# Antibody Fv substitutions against a toxin from Candidatus Fukatsuia symbiotica

Target toxin: MIKSFRDKNLKLFYMESKRDRAIPATIERQLAKKLDMLAAAHNEQDLFIPTSNYYKRLSGQFDGLSSMRVNIQWRLMFQWKDGYAENIYLDPHQDT

Starting Fv, numbered sequentially along each chain: VH: QVQLQESGPGLVKPSETLSVTCTVSGGYDSIYRGLYGWIRQPPGKGLEWIGSIFFSGFAFYNPSLKSRVTISVDTSKNQFSLKLSSVTAADTAVYYCARGLLSLSLLVYSRGSEGFEHWGQGTLVTVSS VL: DIQMTQSPSTLSASVGDSVTITCRASQSVSNYLAWYQQKPGKAPKLLIYKASSLLSGVPSRFSGSGSGTEFTLTISSLQPDDFATYYCQQLFGLTSTFGQGTKLEIK

This is the structural model for those sequences.
């Protein structure tokens, strides 16, 4: 389930279908799909399915965060606590 | 004010694919924010959840049926559809489409995971030679 | 997979009685449990969601309780309209399971 968004534009996108320049139009359907998965999930095990989520708990400088893939360029970042995704934000993919 | 109506053939031959469509009306923009499900009931028996879908295309299924089931959406027609492959007489049932209760609180966002509030009338599909 | 077991399968009672129907989950479903009423030839009707929340328009003689693995539906002061089949449904995570149903019959 979703408890909070870090970014107001992402909240408005999901809750009110409002577009924002920081959210590429080309990912909107896939982003909505991934947010629906977070909204529907009650436990962390739900997030590993489908495997295309590439769901993982991060370590190092991102310790305490989880990630879920949107596409090759974008991922969702959030804290997962007691059945809730908190402080969700959209992250441009991968430091090289 | 959300209304759901099932449509499809009443008779399907064994080994073929059962196909039923649900048309959603009366909800306007809220149609696209809901969770929708397929539930079946064999004559004289209990309810069985088949699967659920969001209009974004995210679907999830009863593990016992997952290998034979596909649920899909057509946003241009406000429809979602069930396909069940390789049917037998055991798949004879009334097929219901339903919409989940929307829960949009200030503290928790949960889309339709709390129960099915709105139901179609149901359609009987008979699997017979 | 989470299995739901209802008891009893059939319950006989008179108008004015109070009855309790029980639903047990094979593992915790937290409070993500719904109760439905179904009459012959009709679609199920949602009564209770999140174990204890009464849907708007449902009479207050219906009440739900429980969490985790054990849940109850109580109908106080039965009315003629209450004789029907009742189902619980778990909605925890990305699967859902109905109980096998409880038929409430007039004595």
């Amino acid at each position: 389930m979703i408890k909070s968004f870090r970014d107001k534009n992402l909240k408005l996108f999901y809750m009110e279908s409002k577009r924002d320049r920081a959210i590429p139009a080309t990912i909107e359907r896939q982003l909505a799909k991934k947010l629906d998965m977070l909204a529907a999930a009650h436990n962390e095990q739900d997030l590993f399915i489908p495997t295309s989520n590439y769901y993982k708990r991060l370590s190092g400088q991102f310790d305490g965060l989880s990630s879920m893939r949107v596409n090759i360029q974008w991922r969702l970042m959030f804290q997962w606590k007691d059945g809730y995704a908190e402080n969700i934000y959209l992250d441009p993919h991968q430091d090289t | 004010q959300v209304q759901l109506q099932e449509s499809g053939p009443g008779l399907v031959k064994p080994s073929e694919t059962l196909s039923v469509t649900c048309t959603v009306s009366g909800g306007y923009d809220s149609i696209y924010r809901g969770l929708y499900g397929w539930i079946r009931q064999p004559p004289g028996k209990g309810l069985e959840w088949i699967g659920s879908i969001f209009f974004s295309g995210f679907a999830f299924y009863n593990p016992s049926l997952k290998s034979r089931v596909t649920i899909s959406v057509d946003t241009s027609k406000n429809q979602f559809s069930l396909k069940l492959s390789s049917v037998t007489a055991a798949d004879t049932a009334v097929y219901y489409c339903a919409r989940g209760l929307l829960s949009l609180s200030l503290l928790v966002y949960s889309r339709g995971s709390e129960g099915f509030e709105h139901w179609g009338q149901g359609t009987l599909v008979t699997v017979s030679s | 997979d989470i299995q739901m077991t209802q008891s009893p399968s059939t319950l006989s009672a008179s108008v004015g009685d109070s009855v309790t129907i029980t639903c047990r989950a094979s593992q915790s479903v937290s409070n993500y449990l719904a109760w439905y009423q179904q009459k012959p030839g009709k679609a199920p009707k949602l009564l209770i969601y999140k174990a204890s929340s009464l849907l708007s328009g449902v009479p207050s003689r219906f009440s739900g309780s429980g969490s985790g693995t054990e849940f109850t539906l109580t109908i106080s002061s039965l009315q003629p309209d209450d004789f029907a089949t009742y189902y619980c449904q778990q909605l925890f995570g990305l699967t859902s399971t109905f109980g096998q149903g409880t038929k409430l019959e007039i004595k």

Every structure and binding outcome described here was computed, not measured.

## Heavy-chain Leu107Asn + Tyr109Phe

In CDR-H3, Leu107 grazed target Ile2 and Lys3, while Tyr109 lay against both, plus Phe5, Lys11 and Met15. The variant was predicted to be neutral and was not kept. Phe109 retained a backbone hydrogen bond to Ile2 and packing on Ile2 and Met15, suggesting that tyrosine's hydrogen bond to Lys11 was dispensable.

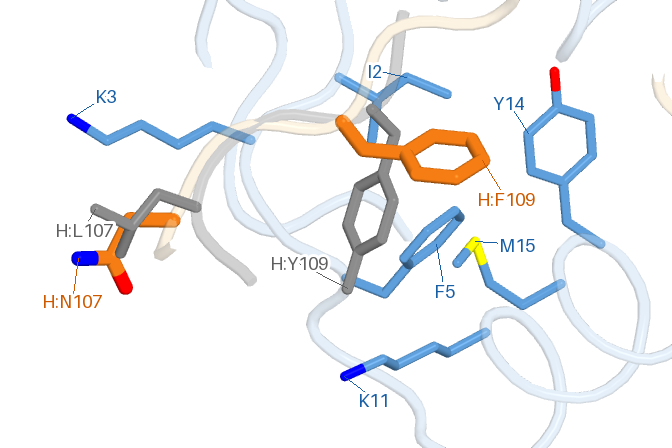
Heavy-chain Leu107Asn + Tyr109Phe near target Ile2 and Met15, with old side chains gray, new ones orange and target residues blue. Throughout, dashed lines are the polar contacts of just the one model drawn; a bond that most other predictions lack is treated as absent in the text.

## Heavy-chain Ser113Pro + light-chain Phe92Tyr

Ser113 in CDR-H3 brushed target His42, and Phe92 in CDR-L3 rested on His42 and Asn43. The pair was predicted to be harmless, leaving the starting design in place. Tyr92 kept only His42 and Pro113 made no steady contact, so the lost contacts probably mattered little.

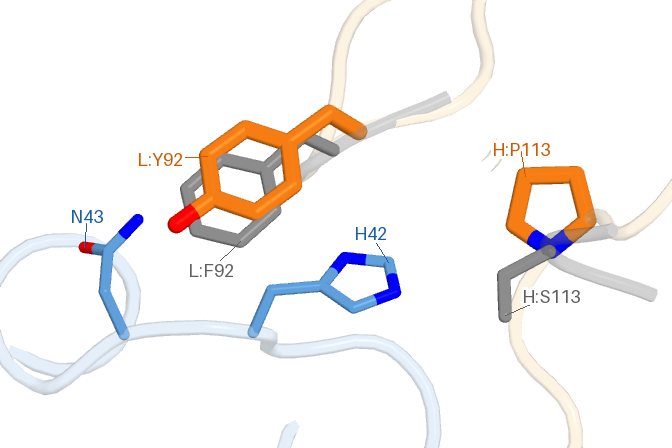
Heavy-chain Ser113Pro + light-chain Phe92Tyr beside target His42 and Asn43.

## Heavy-chain Ser56Ala + light-chain Gly93Ile

Ser56 in CDR-H2 hydrogen-bonded to target Asp36, and the backbone of Gly93 in CDR-L3 to target His42. The predicted effect was strongly negative. No reliable binding arrangement emerged; removing the hydroxyl or crowding the glycine site could have been responsible.

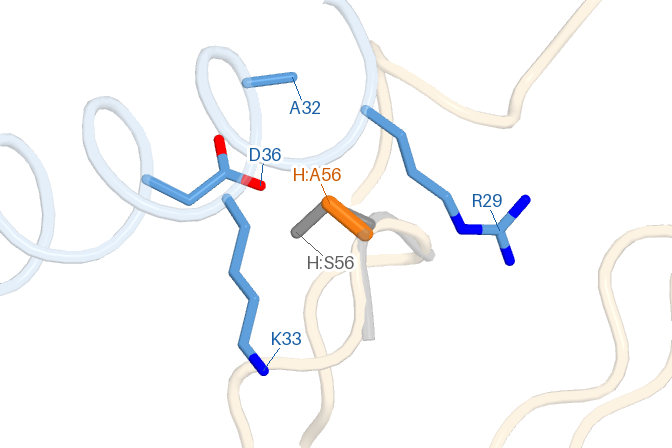
Heavy-chain Ser56Ala near target Lys33 and Asp36.

## Heavy-chain Arg111Met + light-chain Leu94Lys

Arg111 in CDR-H3 hydrogen-bonded to target Tyr14 and formed a salt bridge with Asp36; Leu94 in CDR-L3 touched target Ala40 and Asp46. This variant was predicted to be highly deleterious. Met111 met Tyr14 and Ala39 without polar bonds, and Lys94 only skimmed the target. Lost charge pairing and looser packing may both have contributed.

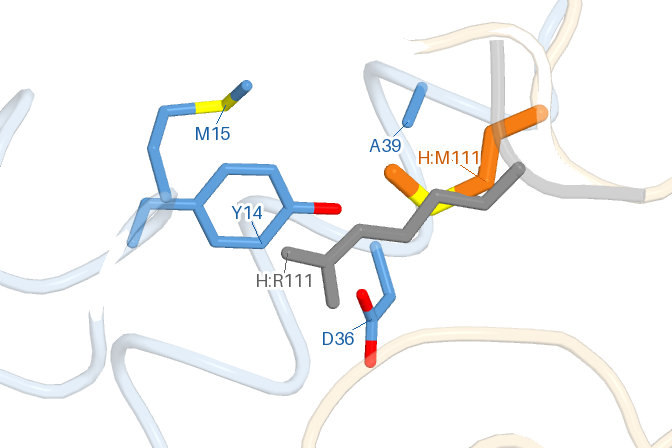
Heavy-chain Arg111Met near target Tyr14 and Asp36.

## Light-chain Tyr32Met + Phe92Thr

Tyr32 in CDR-L1 contacted target Met1 and His42, and Phe92 contacted target His42 and Asn43. The substitutions were predicted to be neutral and were not adopted. Thr92 hardly reached His42, but Met32 still packed there, which perhaps sufficed.

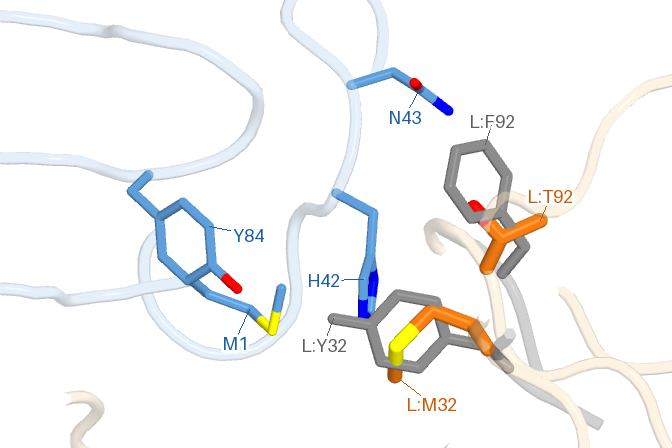
Light-chain Tyr32Met + Phe92Thr around target Met1, His42 and Asn43.

## Heavy-chain Tyr109Ile + light-chain Leu94Phe

Tyr109 lay along the target's N-terminal region, and Leu94 against target Ala40 and Asp46. The predicted effect was positive, and this variant became the running best. Ile109 preserved the backbone bond to Ile2 and packing on Ile2 and Met15, while Phe94 spread across target Met37, Ala40, Ala41 and Asp46. The ring plausibly covered this largely nonpolar patch better, although neither substitution was tested alone.

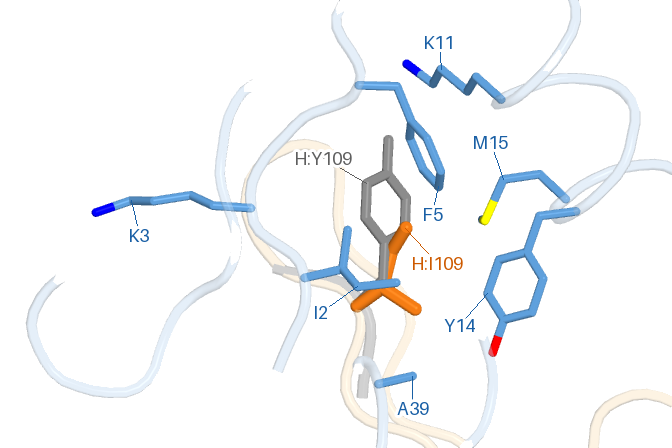
Heavy-chain Tyr109Ile among target Ile2, Phe5 and Met15.

## Heavy-chain Gly112Ala + light-chain Phe92Tyr

Gly112 in CDR-H3 had no persistent contact, and Phe92 now touched only target His42. The pair was predicted to be beneficial and joined the running best. Ala112 settled against target Ala40, and Tyr92 added a hydrogen bond to target Asn43. Either might explain the gain; Tyr92 had lacked that bond in the earlier, neutral variant.

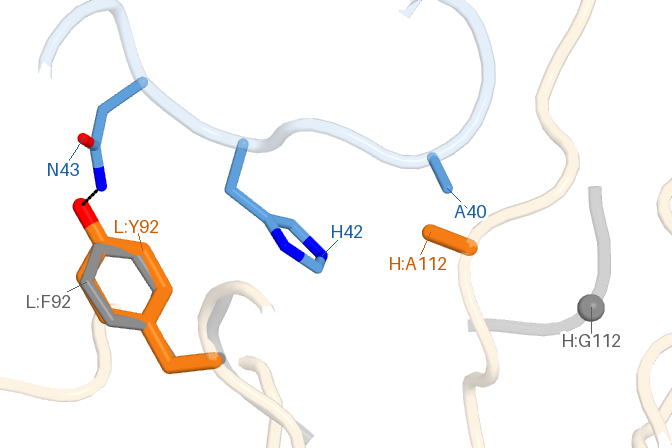
Heavy-chain Gly112Ala + light-chain Phe92Tyr with target Ala40, His42 and Asn43.

## Heavy-chain Phe54Leu + light-chain Phe94Met

Phe54 in CDR-H2 covered target Asp36 and Ala40, sharing the latter with Phe94. Replacing both rings was predicted to be harmful. Leu54 lost Ala40 and Met94 lost target Met37, suggesting that these nonaromatic side chains covered the helix less fully.

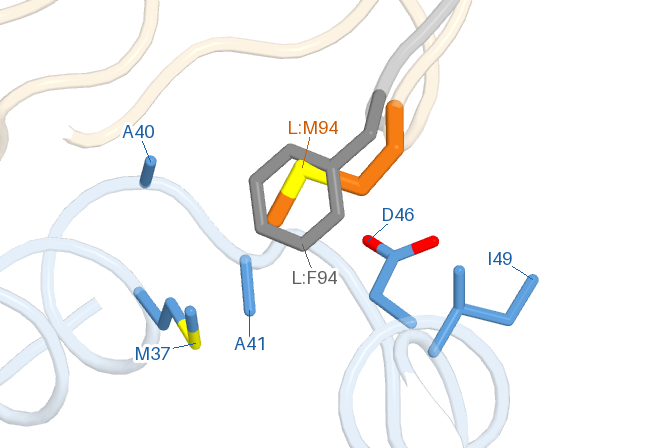
Light-chain Phe94Met beside target Met37, Ala40 and Asp46.

## Heavy-chain Phe58Ile + Val108Phe

Phe58 in CDR-H2 spanned target Lys33, Asp36 and Met37; Val108 in CDR-H3 touched target Tyr84. The predicted effect was strongly negative. Ile58 no longer reached Asp36, while Phe108 added target Lys3. These modest contact changes did not explain so large a decline.

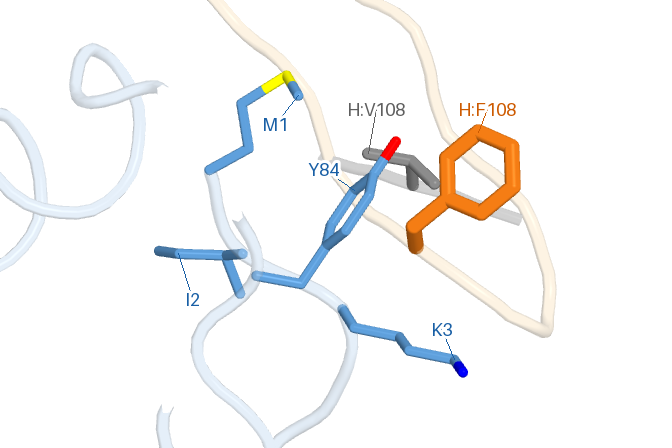
Heavy-chain Val108Phe near target Lys3 and Tyr84.

## Heavy-chain Arg111Tyr + Ala112Ile

In the running best, Arg111 hydrogen-bonded to target Tyr14 and, backbone to backbone, to Ala39; Ala112 sat on target Ala40. The variant was predicted to be deleterious. Tyr111 kept only packing on Ala39, and Ile112 merely brushed target His42. The bulkier pair may have fitted poorly against the helix.

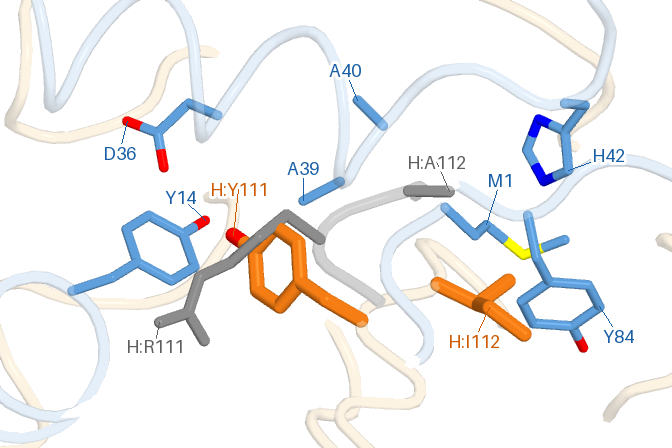
Heavy-chain Arg111Tyr + Ala112Ile near target Tyr14, Ala39 and Ala40.

## Heavy-chain Ile109His + light-chain Gly93Tyr

Ile109 nestled among target Ile2, Phe5 and Met15, and the Gly93 backbone bonded to target His42. These substitutions were predicted to be very harmful. His109 kept the same partners, but Tyr93 traded the His42 bond for packing on target Asn43, and neighboring hydrogen bonds rearranged. A disturbed CDR-L3 or a polar ring among hydrophobic residues could have been costly.

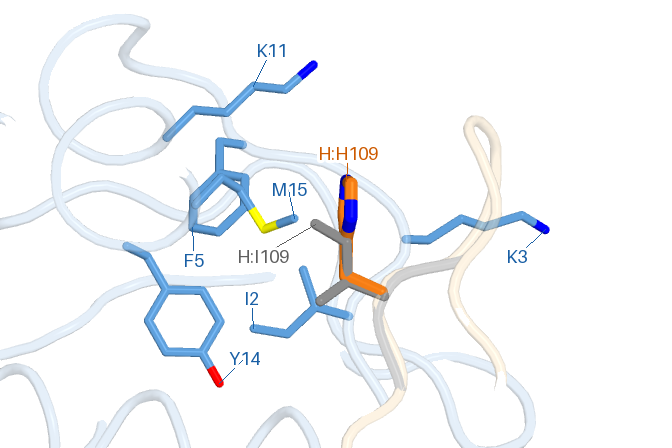
Heavy-chain Ile109His among target Ile2, Phe5 and Met15.

## Heavy-chain Ser56Ala + light-chain Tyr32Leu

Ser56 touched target Ala32 and Lys33 and bonded to Asp36; Tyr32 leaned on target His42. A large negative effect was predicted. Both replacements preserved the packing, but Ala56 lost the Asp36 bond while gaining a backbone bond to target Arg29. Both Ser56Ala variants fared badly, implicating the hydroxyl without isolating it.

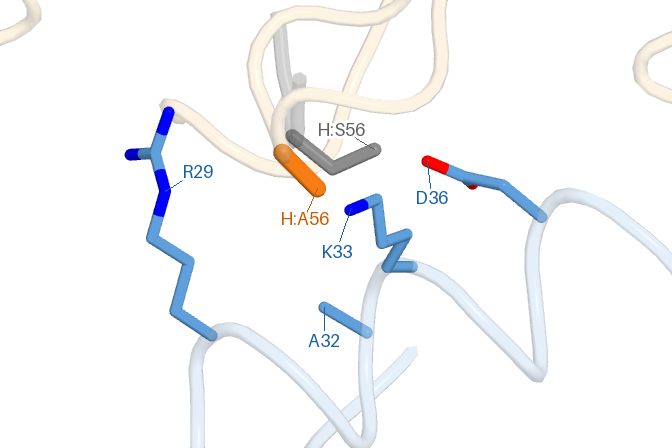
Heavy-chain Ser56Ala with target Arg29 and Asp36.

## Heavy-chain Val108Gly + light-chain Tyr32Asp

Val108 rested on target Tyr84, and Tyr32 on target His42. The pair was predicted to be strongly deleterious. Asp32 gained a hydrogen bond to His42, but Gly108 left Tyr84, and heavy-chain Arg111 lost its bonds to target Tyr14 and Ala39. Glycine may have loosened CDR-H3.

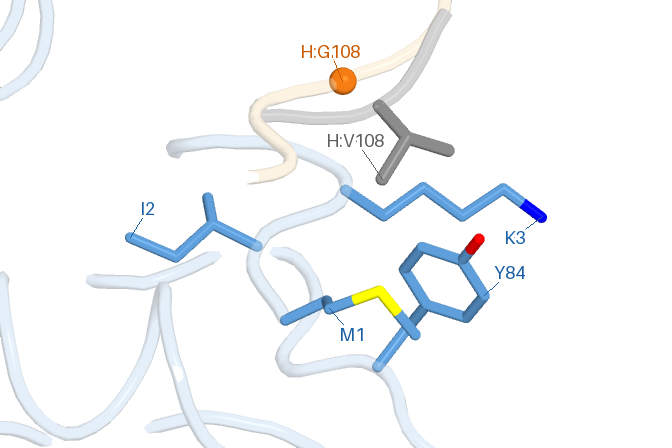
Heavy-chain Val108Gly near target Ile2, Lys3 and Tyr84.

## Light-chain Tyr32Leu + Phe94Ile

Tyr32 contacted target His42, while Phe94 covered target Met37, Ala40, Ala41 and Asp46. The predicted effect was sharply negative. Leu32 held on to His42, whereas Ile94 only grazed Ala40. Hydrophobicity without the ring's reach seemed insufficient, though Leu32 may have shared the blame.

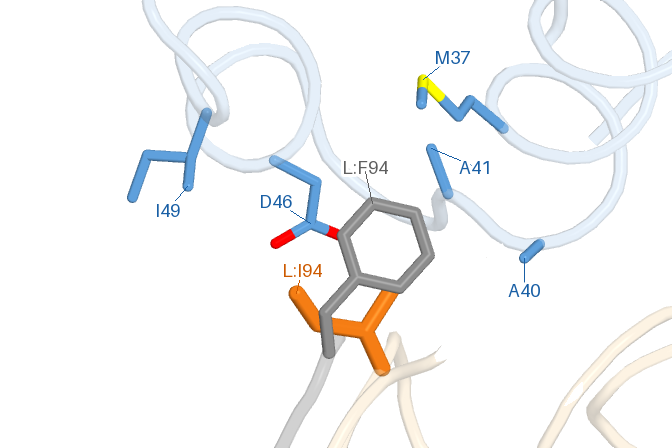
Light-chain Phe94Ile facing target Met37, Ala40 and Asp46.

## Light-chain Tyr92Phe + Gly93Asn

Tyr92 hydrogen-bonded to target Asn43, and Gly93 to target His42. This variant was predicted to be very harmful. Phe92 lost its bond, while Asn93 kept the His42 bond and added others to target Asn43 and Asp46. The contacts offered no clear explanation; the loop may depend on glycine's backbone freedom.

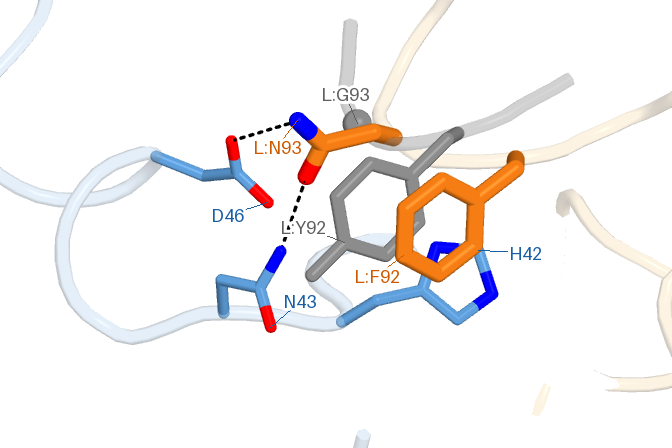
Light-chain Tyr92Phe + Gly93Asn beside target His42, Asn43 and Asp46.

## Heavy-chain Phe58Arg + Arg111Asn

Phe58 lay over target Lys33, Asp36 and Met37, and Arg111 engaged target Tyr14, Ala39 and Ala40. The combination was predicted to be severely deleterious. The complex could not be modelled with confidence, so repulsion from Lys33 and asparagine's short reach remained conjectures.

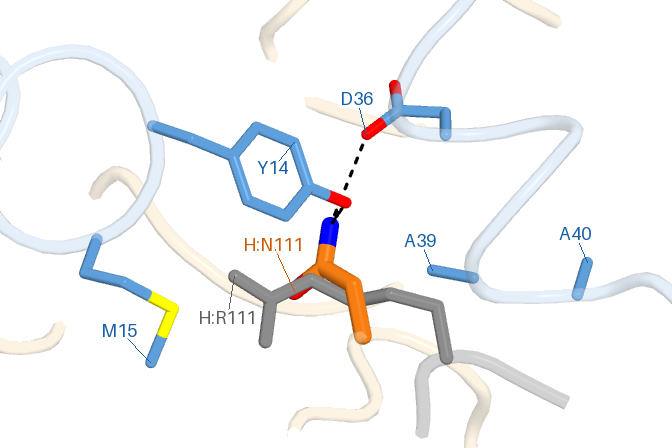
Heavy-chain Arg111Asn near target Tyr14, Ala39 and Ala40.

## Heavy-chain Ser110Arg + light-chain Phe94Asn

Ser110 in CDR-H3 touched target Met1, and Phe94 occupied the patch around target Ala40. The predicted effect was large and negative. Arg110 still met Met1, but Asn94 scarcely reached Ala40 and Asp46, and heavy-chain Ala112 lost its packing. A small polar side chain probably suited this patch poorly.

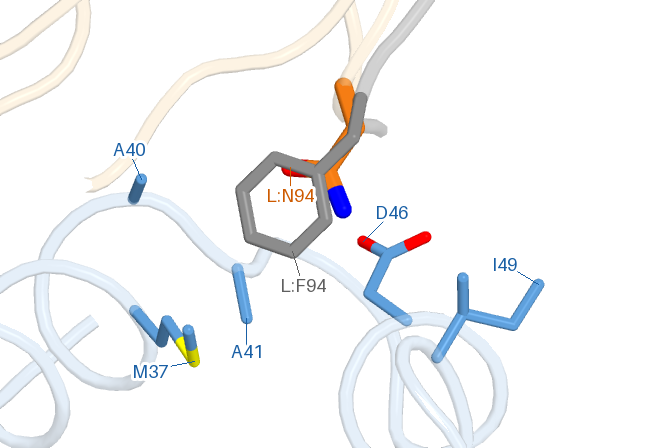
Light-chain Phe94Asn near target Met37, Ala40 and Asp46.

## Light-chain Gly93Tyr + Phe94Val

Gly93 bonded to target His42, and Phe94 bridged target Met37, Ala40, Ala41 and Asp46. The variant was predicted to be harmful. Tyr93 lay against target Asn43, and Val94 kept only Asp46, adding a backbone bond there. New backbone bonds from light-chain Leu91 and Tyr92 to His42 may have partly offset the lost packing.

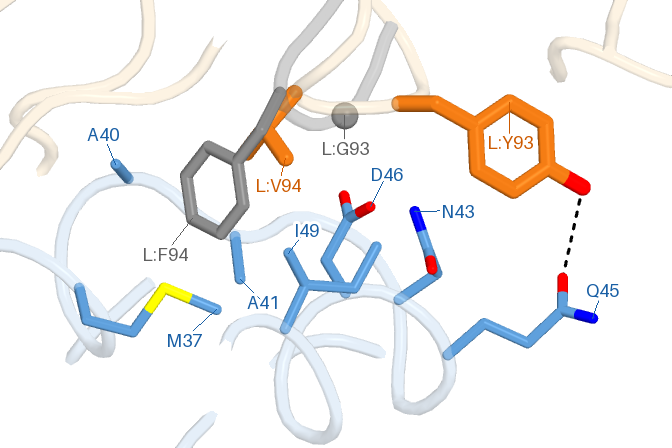
Light-chain Gly93Tyr + Phe94Val near target Ala40, Asn43 and Asp46.

## Heavy-chain Tyr109Ile + Gly112Ala with light-chain Phe92Tyr + Leu94Phe

The best design overall carried these four substitutions. Together they were predicted to be strongly beneficial relative to the start, and the interface was modelled with confidence.

Final Fv: VH: QVQLQESGPGLVKPSETLSVTCTVSGGYDSIYRGLYGWIRQPPGKGLEWIGSIFFSGFAFYNPSLKSRVTISVDTSKNQFSLKLSSVTAADTAVYYCARGLLSLSLLVISRASEGFEHWGQGTLVTVSS VL: DIQMTQSPSTLSASVGDSVTITCRASQSVSNYLAWYQQKPGKAPKLLIYKASSLLSGVPSRFSGSGSGTEFTLTISSLQPDDFATYYCQQLYGFTSTFGQGTKLEIK

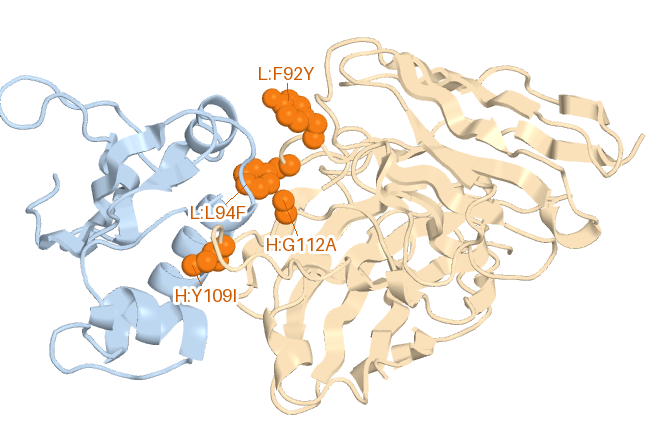
The final complex, with the target pale blue, the binder pale orange and substituted side chains as orange spheres.

## What the predictions favored

Along the target surface from Ala32 to Asp46, the predictions favored phenylalanine at heavy-chain 54 and 58 and light-chain 94, a hydroxyl at heavy-chain 56 for target Asp36, and a small alanine at heavy-chain 112. Elsewhere in CDR-H3, they favored Arg111 bonding to target Tyr14, Val108 against target Tyr84, and a hydrophobic residue at 109 pairing its backbone with target Ile2. Beside target His42 and Asn43, they favored light-chain Gly93 and Tyr92, although light-chain positions 32 and 92 tolerated some change in the starting design.

Because substitutions always came in pairs, each preference is an inference. The predictions argued most consistently against replacing heavy-chain Arg111, Ser56 or Phe58, adding a side chain at light-chain 93, or giving up the ring at light-chain 94, even in exchange for new hydrogen bonds.